The target is a RimJ/RimL family protein N-acetyltransferase from Actinomycetes.

Target sequence: MLPRIDAIRTARLVLRPFDADDVEDVWDYQREAVVARYMPWRERDRDEVAAAVRQMVTEDALSGEGDCLSLAVTDPGSGTVIGQVELVWLSETGGLGEIGFVFSPRFQGQGMATEAVRELLRLAFERLGLHRVVGRCVAGNSASAALLRRVGMRQEAHFVEGCLLKGRREDELVFAVLRSEWRRPQK

Starting nanobody, numbered sequentially along the chain: QVQLQESGGGSVQAGGSLTLSCAASGYTFSILYTGWFRQAPGKENEGVAAIRKKDSSTTYADSVKGRFTISRDNAKDTVYLRMNSLKPEDTAIYYCASTRRWYGGLKGFRYWGQGTQVTVSS

Predicted complex (target, then binder):
């Protein structure tokens, strides 16, 4: 299990649990059509974001299989939430987790998303002790696929029409990394 | 991949009952939430009910509260929708769907079944 997380500092970021005051910052990126394009949800209005943030506020620990940890990715200078990362504990016995992430388009291209996701993988392997972590994305979401590769994941599957998002059949890619692969020097 | 198969649809008189089943197979680790959705002729798809695998907590659309019950069988990877006191406006194609992440609101599900027809006669 993983007890309540307070905050995690990286070179340029702070990853912390969500709080109710994050609604406006989360709304700023979840309202964007480009952010919603490959998600199972449409551009969110403020009330939908408030509901999502209320749930994410409760997701500050991993007590057992089926739990999700949700962390706000913040710029420490301004305190602005620029994205979110999540870790789902899929199987305790199998040591299996899955990551997800969403980032503001205004903060892409500077390695910040990669830095945040690498820190989430460190948490998954070093603190939770998982054996295997997966990531999924719609095949057309080349930015997410590239990010998953940059953090050291290998593509293991391409499911033709493997999901249905907002009435559209989409191909789904599956990436994975093992704890033994994580402990090797990166870059 | 996740595969979902609905069963139990059919025709019934108003006031009657039906139970729908959704059997999951394949990569079921990703099935942390299961929901039922419906689409009546000429209308948009709407969420009916959803259930969380971990603790069996549930959410219902206002239009079905008190009449419909969603439940799951932990041993079989199967989710049920018991529909009581059926009305003609409940006539629709009912879809089972699943996802690993859900924020409530009876929407945002990623994996879908083929659907089963429910027809309620007056």
């Amino acid at each position: 299990m993983l007890p309540r997380i307070d905050a995690i500092r990286t070179a340029r970021l702070v990853l912390r649990p969500f709080d109710a005051d994050d609604v406006e910052d989360v709304w700023d990126y979840q309202r964007e059509a480009v952010v919603a394009r490959y998600m199972p949800w449409r551009e969110r209005d403020r009330d939908e974001v408030a509901a999502a943030v209320r749930q994410m506020v409760t997701e500050d620990a991993l007590s057992g299989e089926g739990d999700c940890l949700s962390l706000a990715v913040t710029d420490p200078g301004s305190g602005t939430v620029i994205g979110q990362v999540e870790l789902v504990w899929l199987s305790e016995t199998g040591g299996l987790g899955e990551i997800g992430f969403v980032f503001s388009p205004r903060f892409q291209g500077q390695g910040m998303a990669t830095e945040a996701v690498r820190e989430l993988l460190r948490l998954a392997f070093e603190r939770l002790g998982l054996h295997r972590v997966v990531g999924r994305c719609v095949a057309g979401n080349s930015a997410s696929a590239a990010l998953l590769r940059r953090v050291g994941m290998r593509q293991e599957a391409h499911f033709v029409e493997g999901c249905l998002l907002k009435g559209r059949r989409e191909d789904e890619l599956v990436f994975a990394v093992l704890r033994s692969e994580w402990r090797r020097p990166q870059k | 991949q996740v595969q979902l198969q609905e069963s139990g649809g059919g025709s019934v008189q108003a006031g009657g009952s039906l139970t729908l089943s959704c059997a999951a197979s394949g990569y079921t680790f990703s099935i942390l939430y299961t929901g039922w959705f419906r689409q009546a002729p000429g209308k948009e798809n709407e969420g009916v009910a959803a259930i969380r695998k971990k603790d069996s907590s549930t959410t219902y659309a206002d239009s079905v509260k008190g009449r419909f019950t969603i439940s799951r069988d932990n041993a079989k990877d199967t989710v049920y929708l018991r529909m009581n006191s059926l009305k003609p406006e409940d006539t629709a194609i009912y879809y089972c769907a699943s996802t690993r992440r859900w924020y409530g609101g009876l929407k945002g599900f990623r994996y879908w079944g083929q659907g089963t027809q429910v027809t309620v006669s007056s």

All structures and outcomes here are computational predictions, judged at the binding interface, and none is measured.

The first variant changes the binder at R52N in CDR2 and Y103R in CDR3, and its predicted binding is far weaker than that of the starting design, our initial baseline. R52 forms a salt bridge with the target's D67, while Y103 packs against target R44, A52 and M56. Asparagine lacks the charge for that bridge, and arginine would put a positive charge near R44. Either could matter, but the variant has no reliable pose to examine.

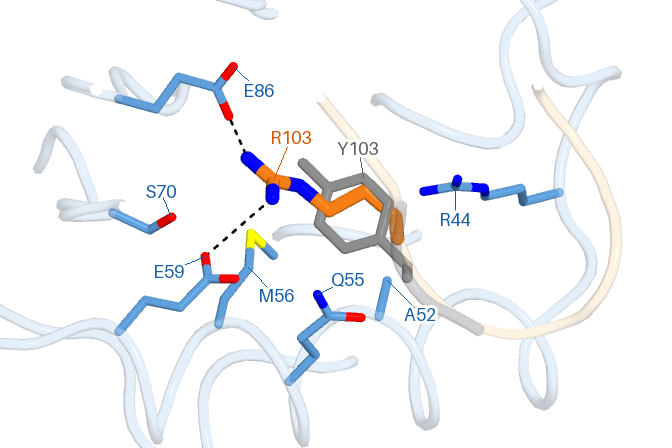
Y103R near target R44, A52 and M56, with the old side chain in gray, the new one in orange and target residues in blue. Each close-up shows one of several predicted models, with close polar atoms joined by dashes; only those that persist from model to model count as bonds in the text.

Y27W, in CDR1, ranks about level with the baseline. The tyrosine rests against target R136, whereas the larger tryptophan lies against L96. Nearby, binder F29 gains contact with target L90, binder S30 with E98 and binder R100 with V88. These extra contacts bring no clear benefit, and Y27 stays.

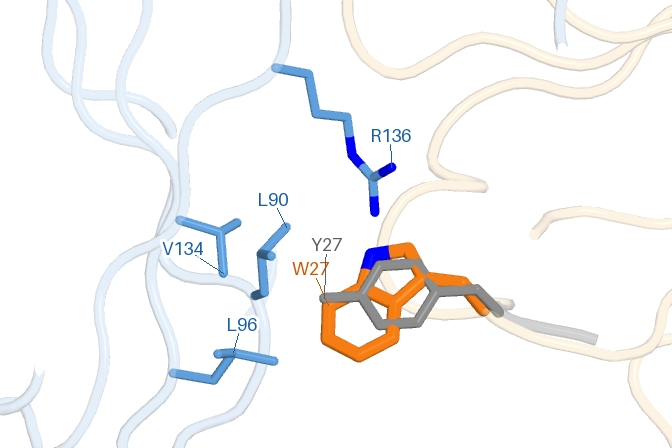
Y27W with target L90, L96, V134 and R136.

Together, L32Q in CDR1 and Y111H in CDR3 are expected to hurt. L32 grazes target G66, V88 and L90, but glutamine reaches only G66. H111 keeps the tyrosine's hydrogen bond to target E172 while losing its packing against C163 and E172, and binder R110 slips off target L165. Reduced packing is a plausible cause, though the two changes cannot be separated.

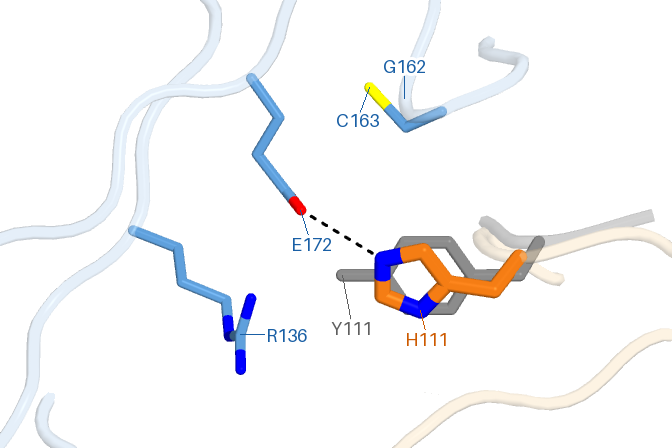
Y111H with target R136, G162, C163 and E172.

F29Y in CDR1, combined with W102M in CDR3, is computed to be favorable. Y29 lies against target S91 and L96 just as phenylalanine does. M102 preserves a hydrogen bond to target Q55, which comes from the binder's backbone and needs no particular side chain. The visible difference is next door, where binder Y103 leaves target R44 for P40 and W41. That ring packing may contribute, but neither change can be credited alone. Both enter the baseline.

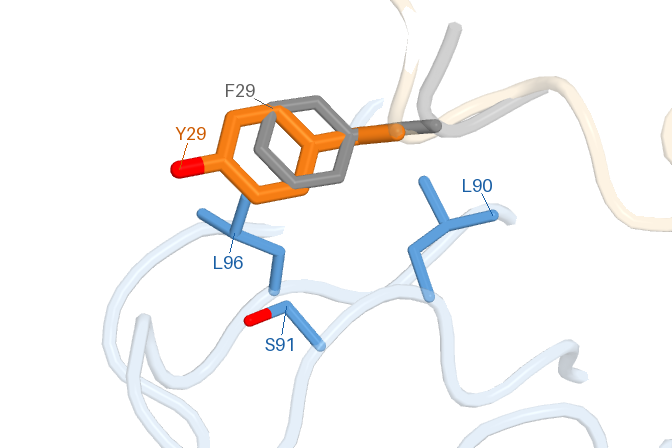
F29Y with target L90, S91 and L96.

The CDR3 pair R101Y and Y111T is predicted to destabilize the complex severely. R101 forms salt bridges with target E59 and E86 and packs against C68, so a neutral tyrosine gives up a close charge match. Threonine is probably too short to cover target C163 and E172 as Y111 does. The model cannot place this variant with confidence.

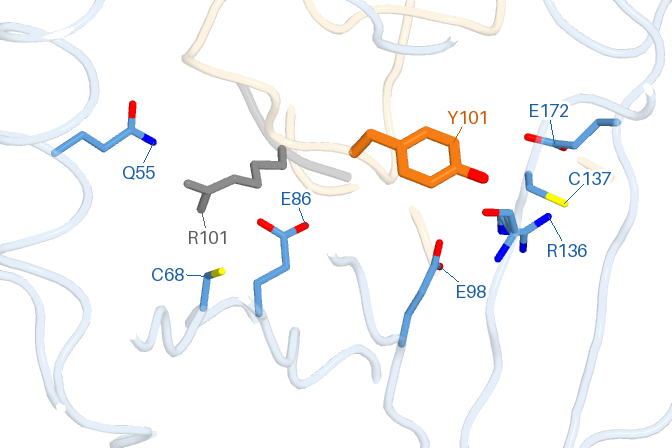
R101Y, overlaid on the earlier design's pose, with target residues including C68, E86 and E98.

With Y29K in CDR1 and R100H in CDR3, the design ranks far lower. Lysine replaces a ring lying on target S91 and L96 with a flexible, charged chain. Histidine, mostly neutral, is unlikely to sustain R100's salt bridges to target E86 and E98. No dependable pose emerges, and this variant alone cannot show which loss matters.

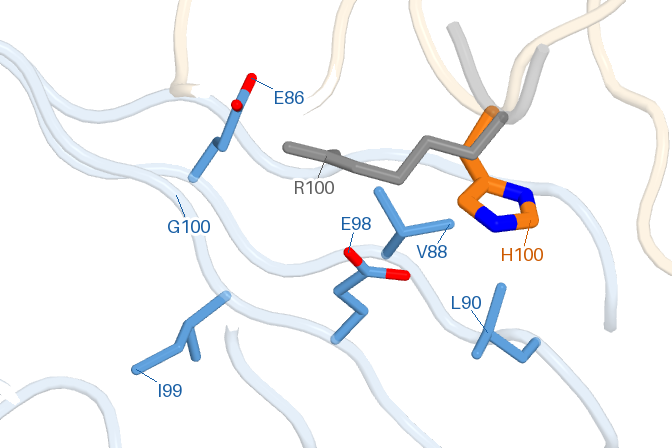
R100H with target residues including E86, V88 and E98.

R110I, in CDR3, leaves predicted binding essentially unchanged. The arginine's salt bridge to target E172 and its packing on L165 disappear, but the backbone-to-backbone hydrogen bond with L164 survives. Binder S30 also gains a hydrogen bond to target R136. The charge at 110 appears dispensable, though the baseline keeps it for now.

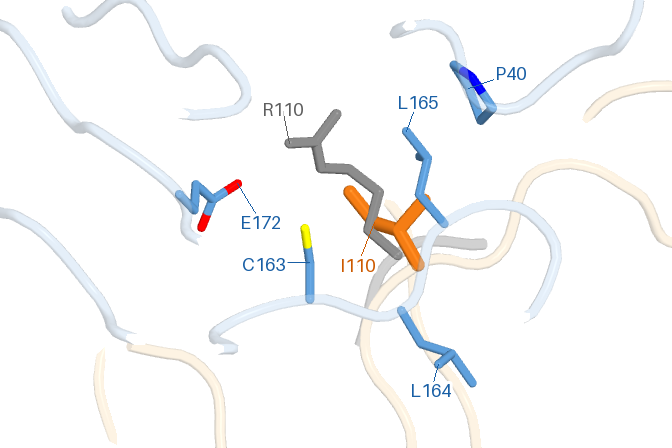
R110I with target P40, C163, L164, L165 and E172.

On its own, K54L in CDR2 is computed to be highly unfavorable. The lysine packs against target D67 and forms a salt bridge with it. Leucine offers that acidic loop residue only a hydrocarbon surface, and the predicted pose becomes unreliable. This charge pair seems to matter much more than the one at 110.

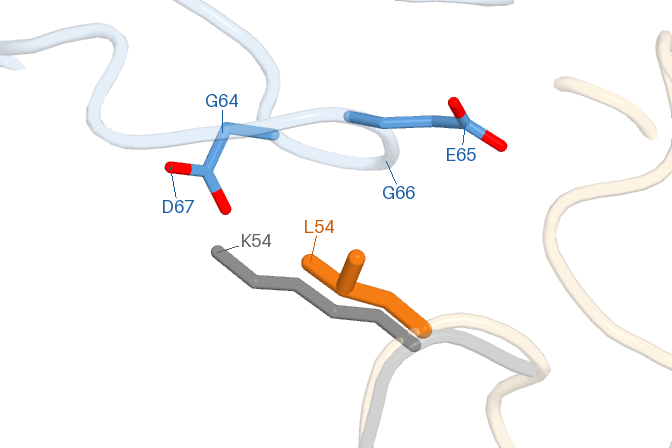
K54L, overlaid on the earlier design's pose, with target G64, E65, G66 and D67.

Predicted binding is much weaker with F109I in CDR3. The phenylalanine only brushes target L164, so direct contacts do not explain why the variant lacks a credible pose. The ring may instead support the shape of the binder's own loop.

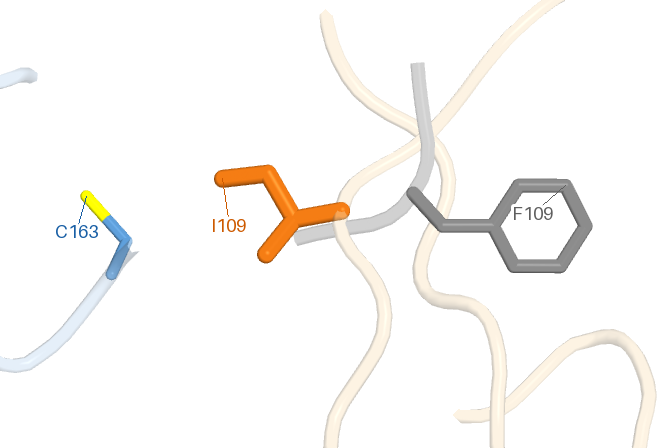
F109I with target C163.

Combining K107E and R110I, both in CDR3, is expected to help. Position 107 gives up a salt bridge with target E48, and the glutamate packs against W41, in a loop that also carries the positive R42 and R44. I110 again keeps the backbone bond to target L164. Because R110I alone makes little difference on this same baseline, the gain probably comes from K107E, possibly in concert with it. Both changes are carried forward.

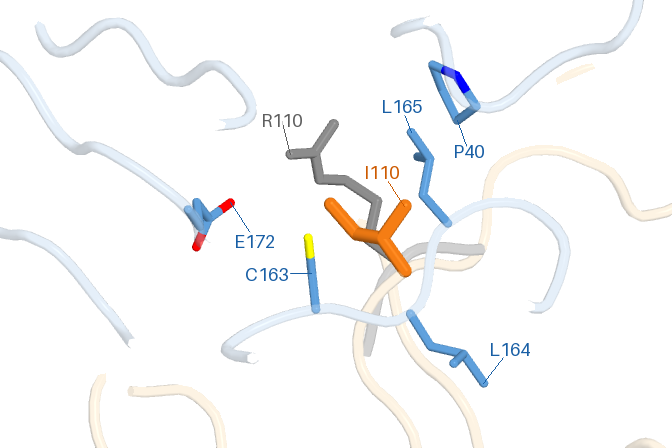
R110I with target P40, C163, L164, L165 and E172.

R52N paired with R101Y ranks far below the new baseline. Position 52 loses its salt bridge to target D67 and a hydrogen bond to the backbone of G66. Y101 leaves target E59 and E86 to lie against M39 and P40. The disruption spreads, with binder R100 losing its bridge to target E86 and binder M102 its bond to Q55. New contacts from binder Q1, Y27 and Y29 apparently cannot make up for this dismantled polar network.

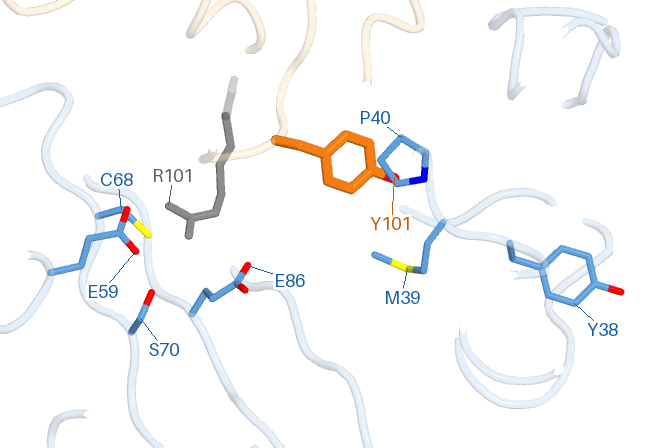
R101Y with target residues including M39, P40, E59 and E86.

Y27M with R100H is computed to be roughly neutral. Y27 makes only glancing contact with target L96 and R136 in this baseline, and methionine makes nothing consistent. H100 loses both salt bridges but packs against target V88 and E98 and hydrogen-bonds to E98, while binder R101 gains a bond to target S70. Arginine at 100 thus looks replaceable, which casts suspicion on Y29K in the earlier pairing, although the baselines differ. Neither change is kept.

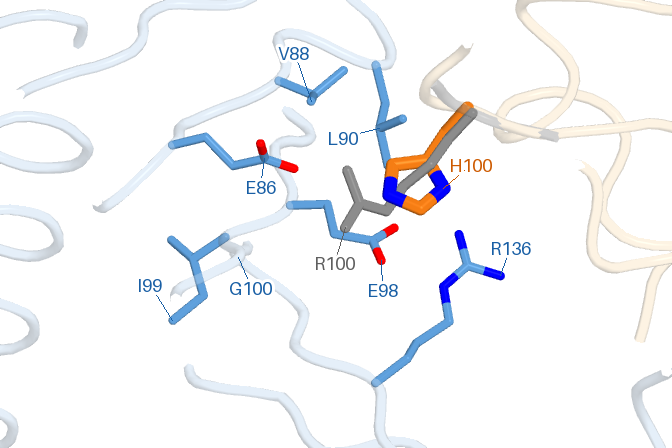
R100H with target residues including E86, V88 and E98.

Y27N in CDR1 and G108V in CDR3 are predicted to destabilize the complex greatly. N27 only skims target R136, and V108 presses on target P40, which glycine scarcely reaches. The binder shifts, R52 loses its bond to target G66, and binder R100 loses its bridge to E86 and approaches the like-charged R136. Since position 27 tolerates other substitutions, crowding or backbone strain from valine is the likelier cause, though it is not tested alone.

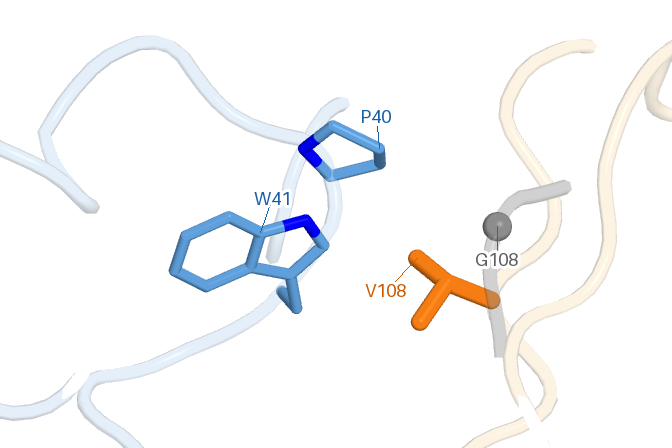
G108V with target P40 and W41.

F109I, now made on the updated baseline, is expected to hurt badly. Once more a faint contact with target L164 is all that is directly at stake, yet no reliable pose is found. The changes at 107 and 110 have not made the ring dispensable.

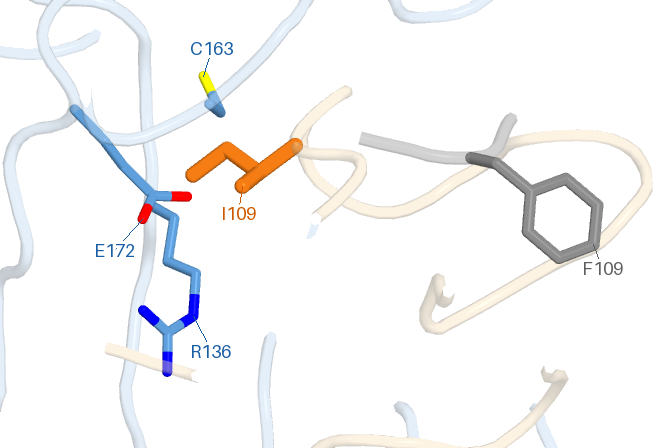
F109I, overlaid on the earlier design's pose, with target R136, C163 and E172.

For R52N with F109L, predicted binding is far weaker. This variant removes both the arginine that holds target G66 and D67 and the ring near L164, and it cannot be placed confidently. Every variant containing R52N fares poorly, but each has a second change, so neither its cost nor that of F109L is isolated.

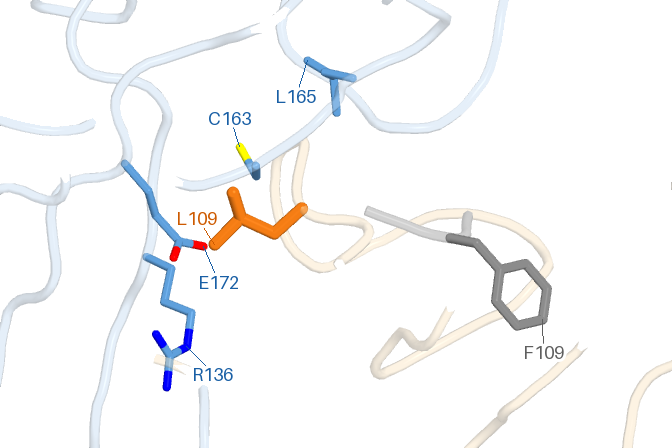
F109L, overlaid on the earlier design's pose, with target R136, C163, L165 and E172.

G104P, in CDR3, is predicted to stabilize the complex. Glycine hardly reaches target Q55, whereas the proline ring packs against both A51 and Q55 on a target helix. Proline may also stiffen the loop in a suitable shape. Binder Y103 loses contact with target P40, but the net effect is favorable and the change is kept.

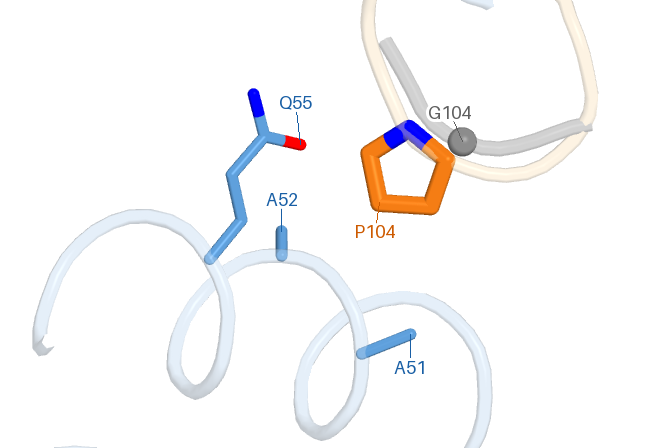
G104P with target A51, A52 and Q55.

The best design carries F29Y, W102M, G104P, K107E and R110I, and it ranks far higher than the start. In its confidently predicted interface, binder E107 also forms a salt bridge with target R44.

Final sequence: QVQLQESGGGSVQAGGSLTLSCAASGYTYSILYTGWFRQAPGKENEGVAAIRKKDSSTTYADSVKGRFTISRDNAKDTVYLRMNSLKPEDTAIYYCASTRRMYPGLEGFIYWGQGTQVTVSS

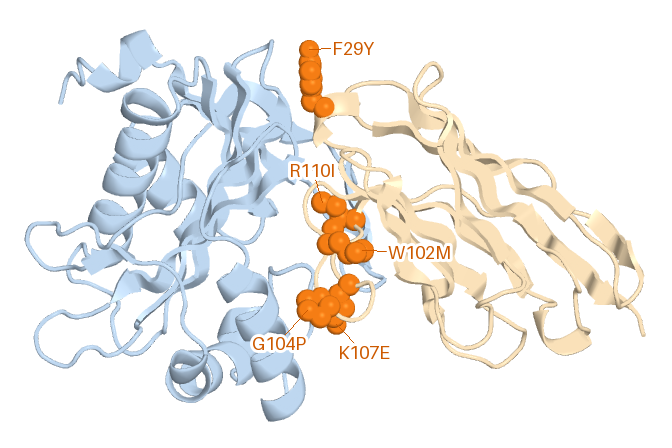
The whole final complex, with the target in pale blue, the binder in pale orange and the side chains that differ from the start as orange spheres.

For this target, the predictions favor positive side chains at particular acidic sites: binder K54 and probably R52 against target D67, and probably R101 between E59 and E86. Charge seems less important at binder 100 and 110, and glutamate is favored at 107, beside target W41 and R44. Binder positions 102 and 110 make their hydrogen bonds through the backbone and allow some freedom of side chain, while position 27 accepts tryptophan or methionine.

The models also favor close packing around those charges, with proline at binder 104 against the target helix and aromatic rings at 29, 103 and 111 against target L96, W41 and C163, respectively. They argue for keeping F109, and probably G108, despite their sparse contacts. The changes to avoid are those that strip the charge facing D67 or the E59 and E86 pair, trade away the packing rings, or disturb the base of CDR3.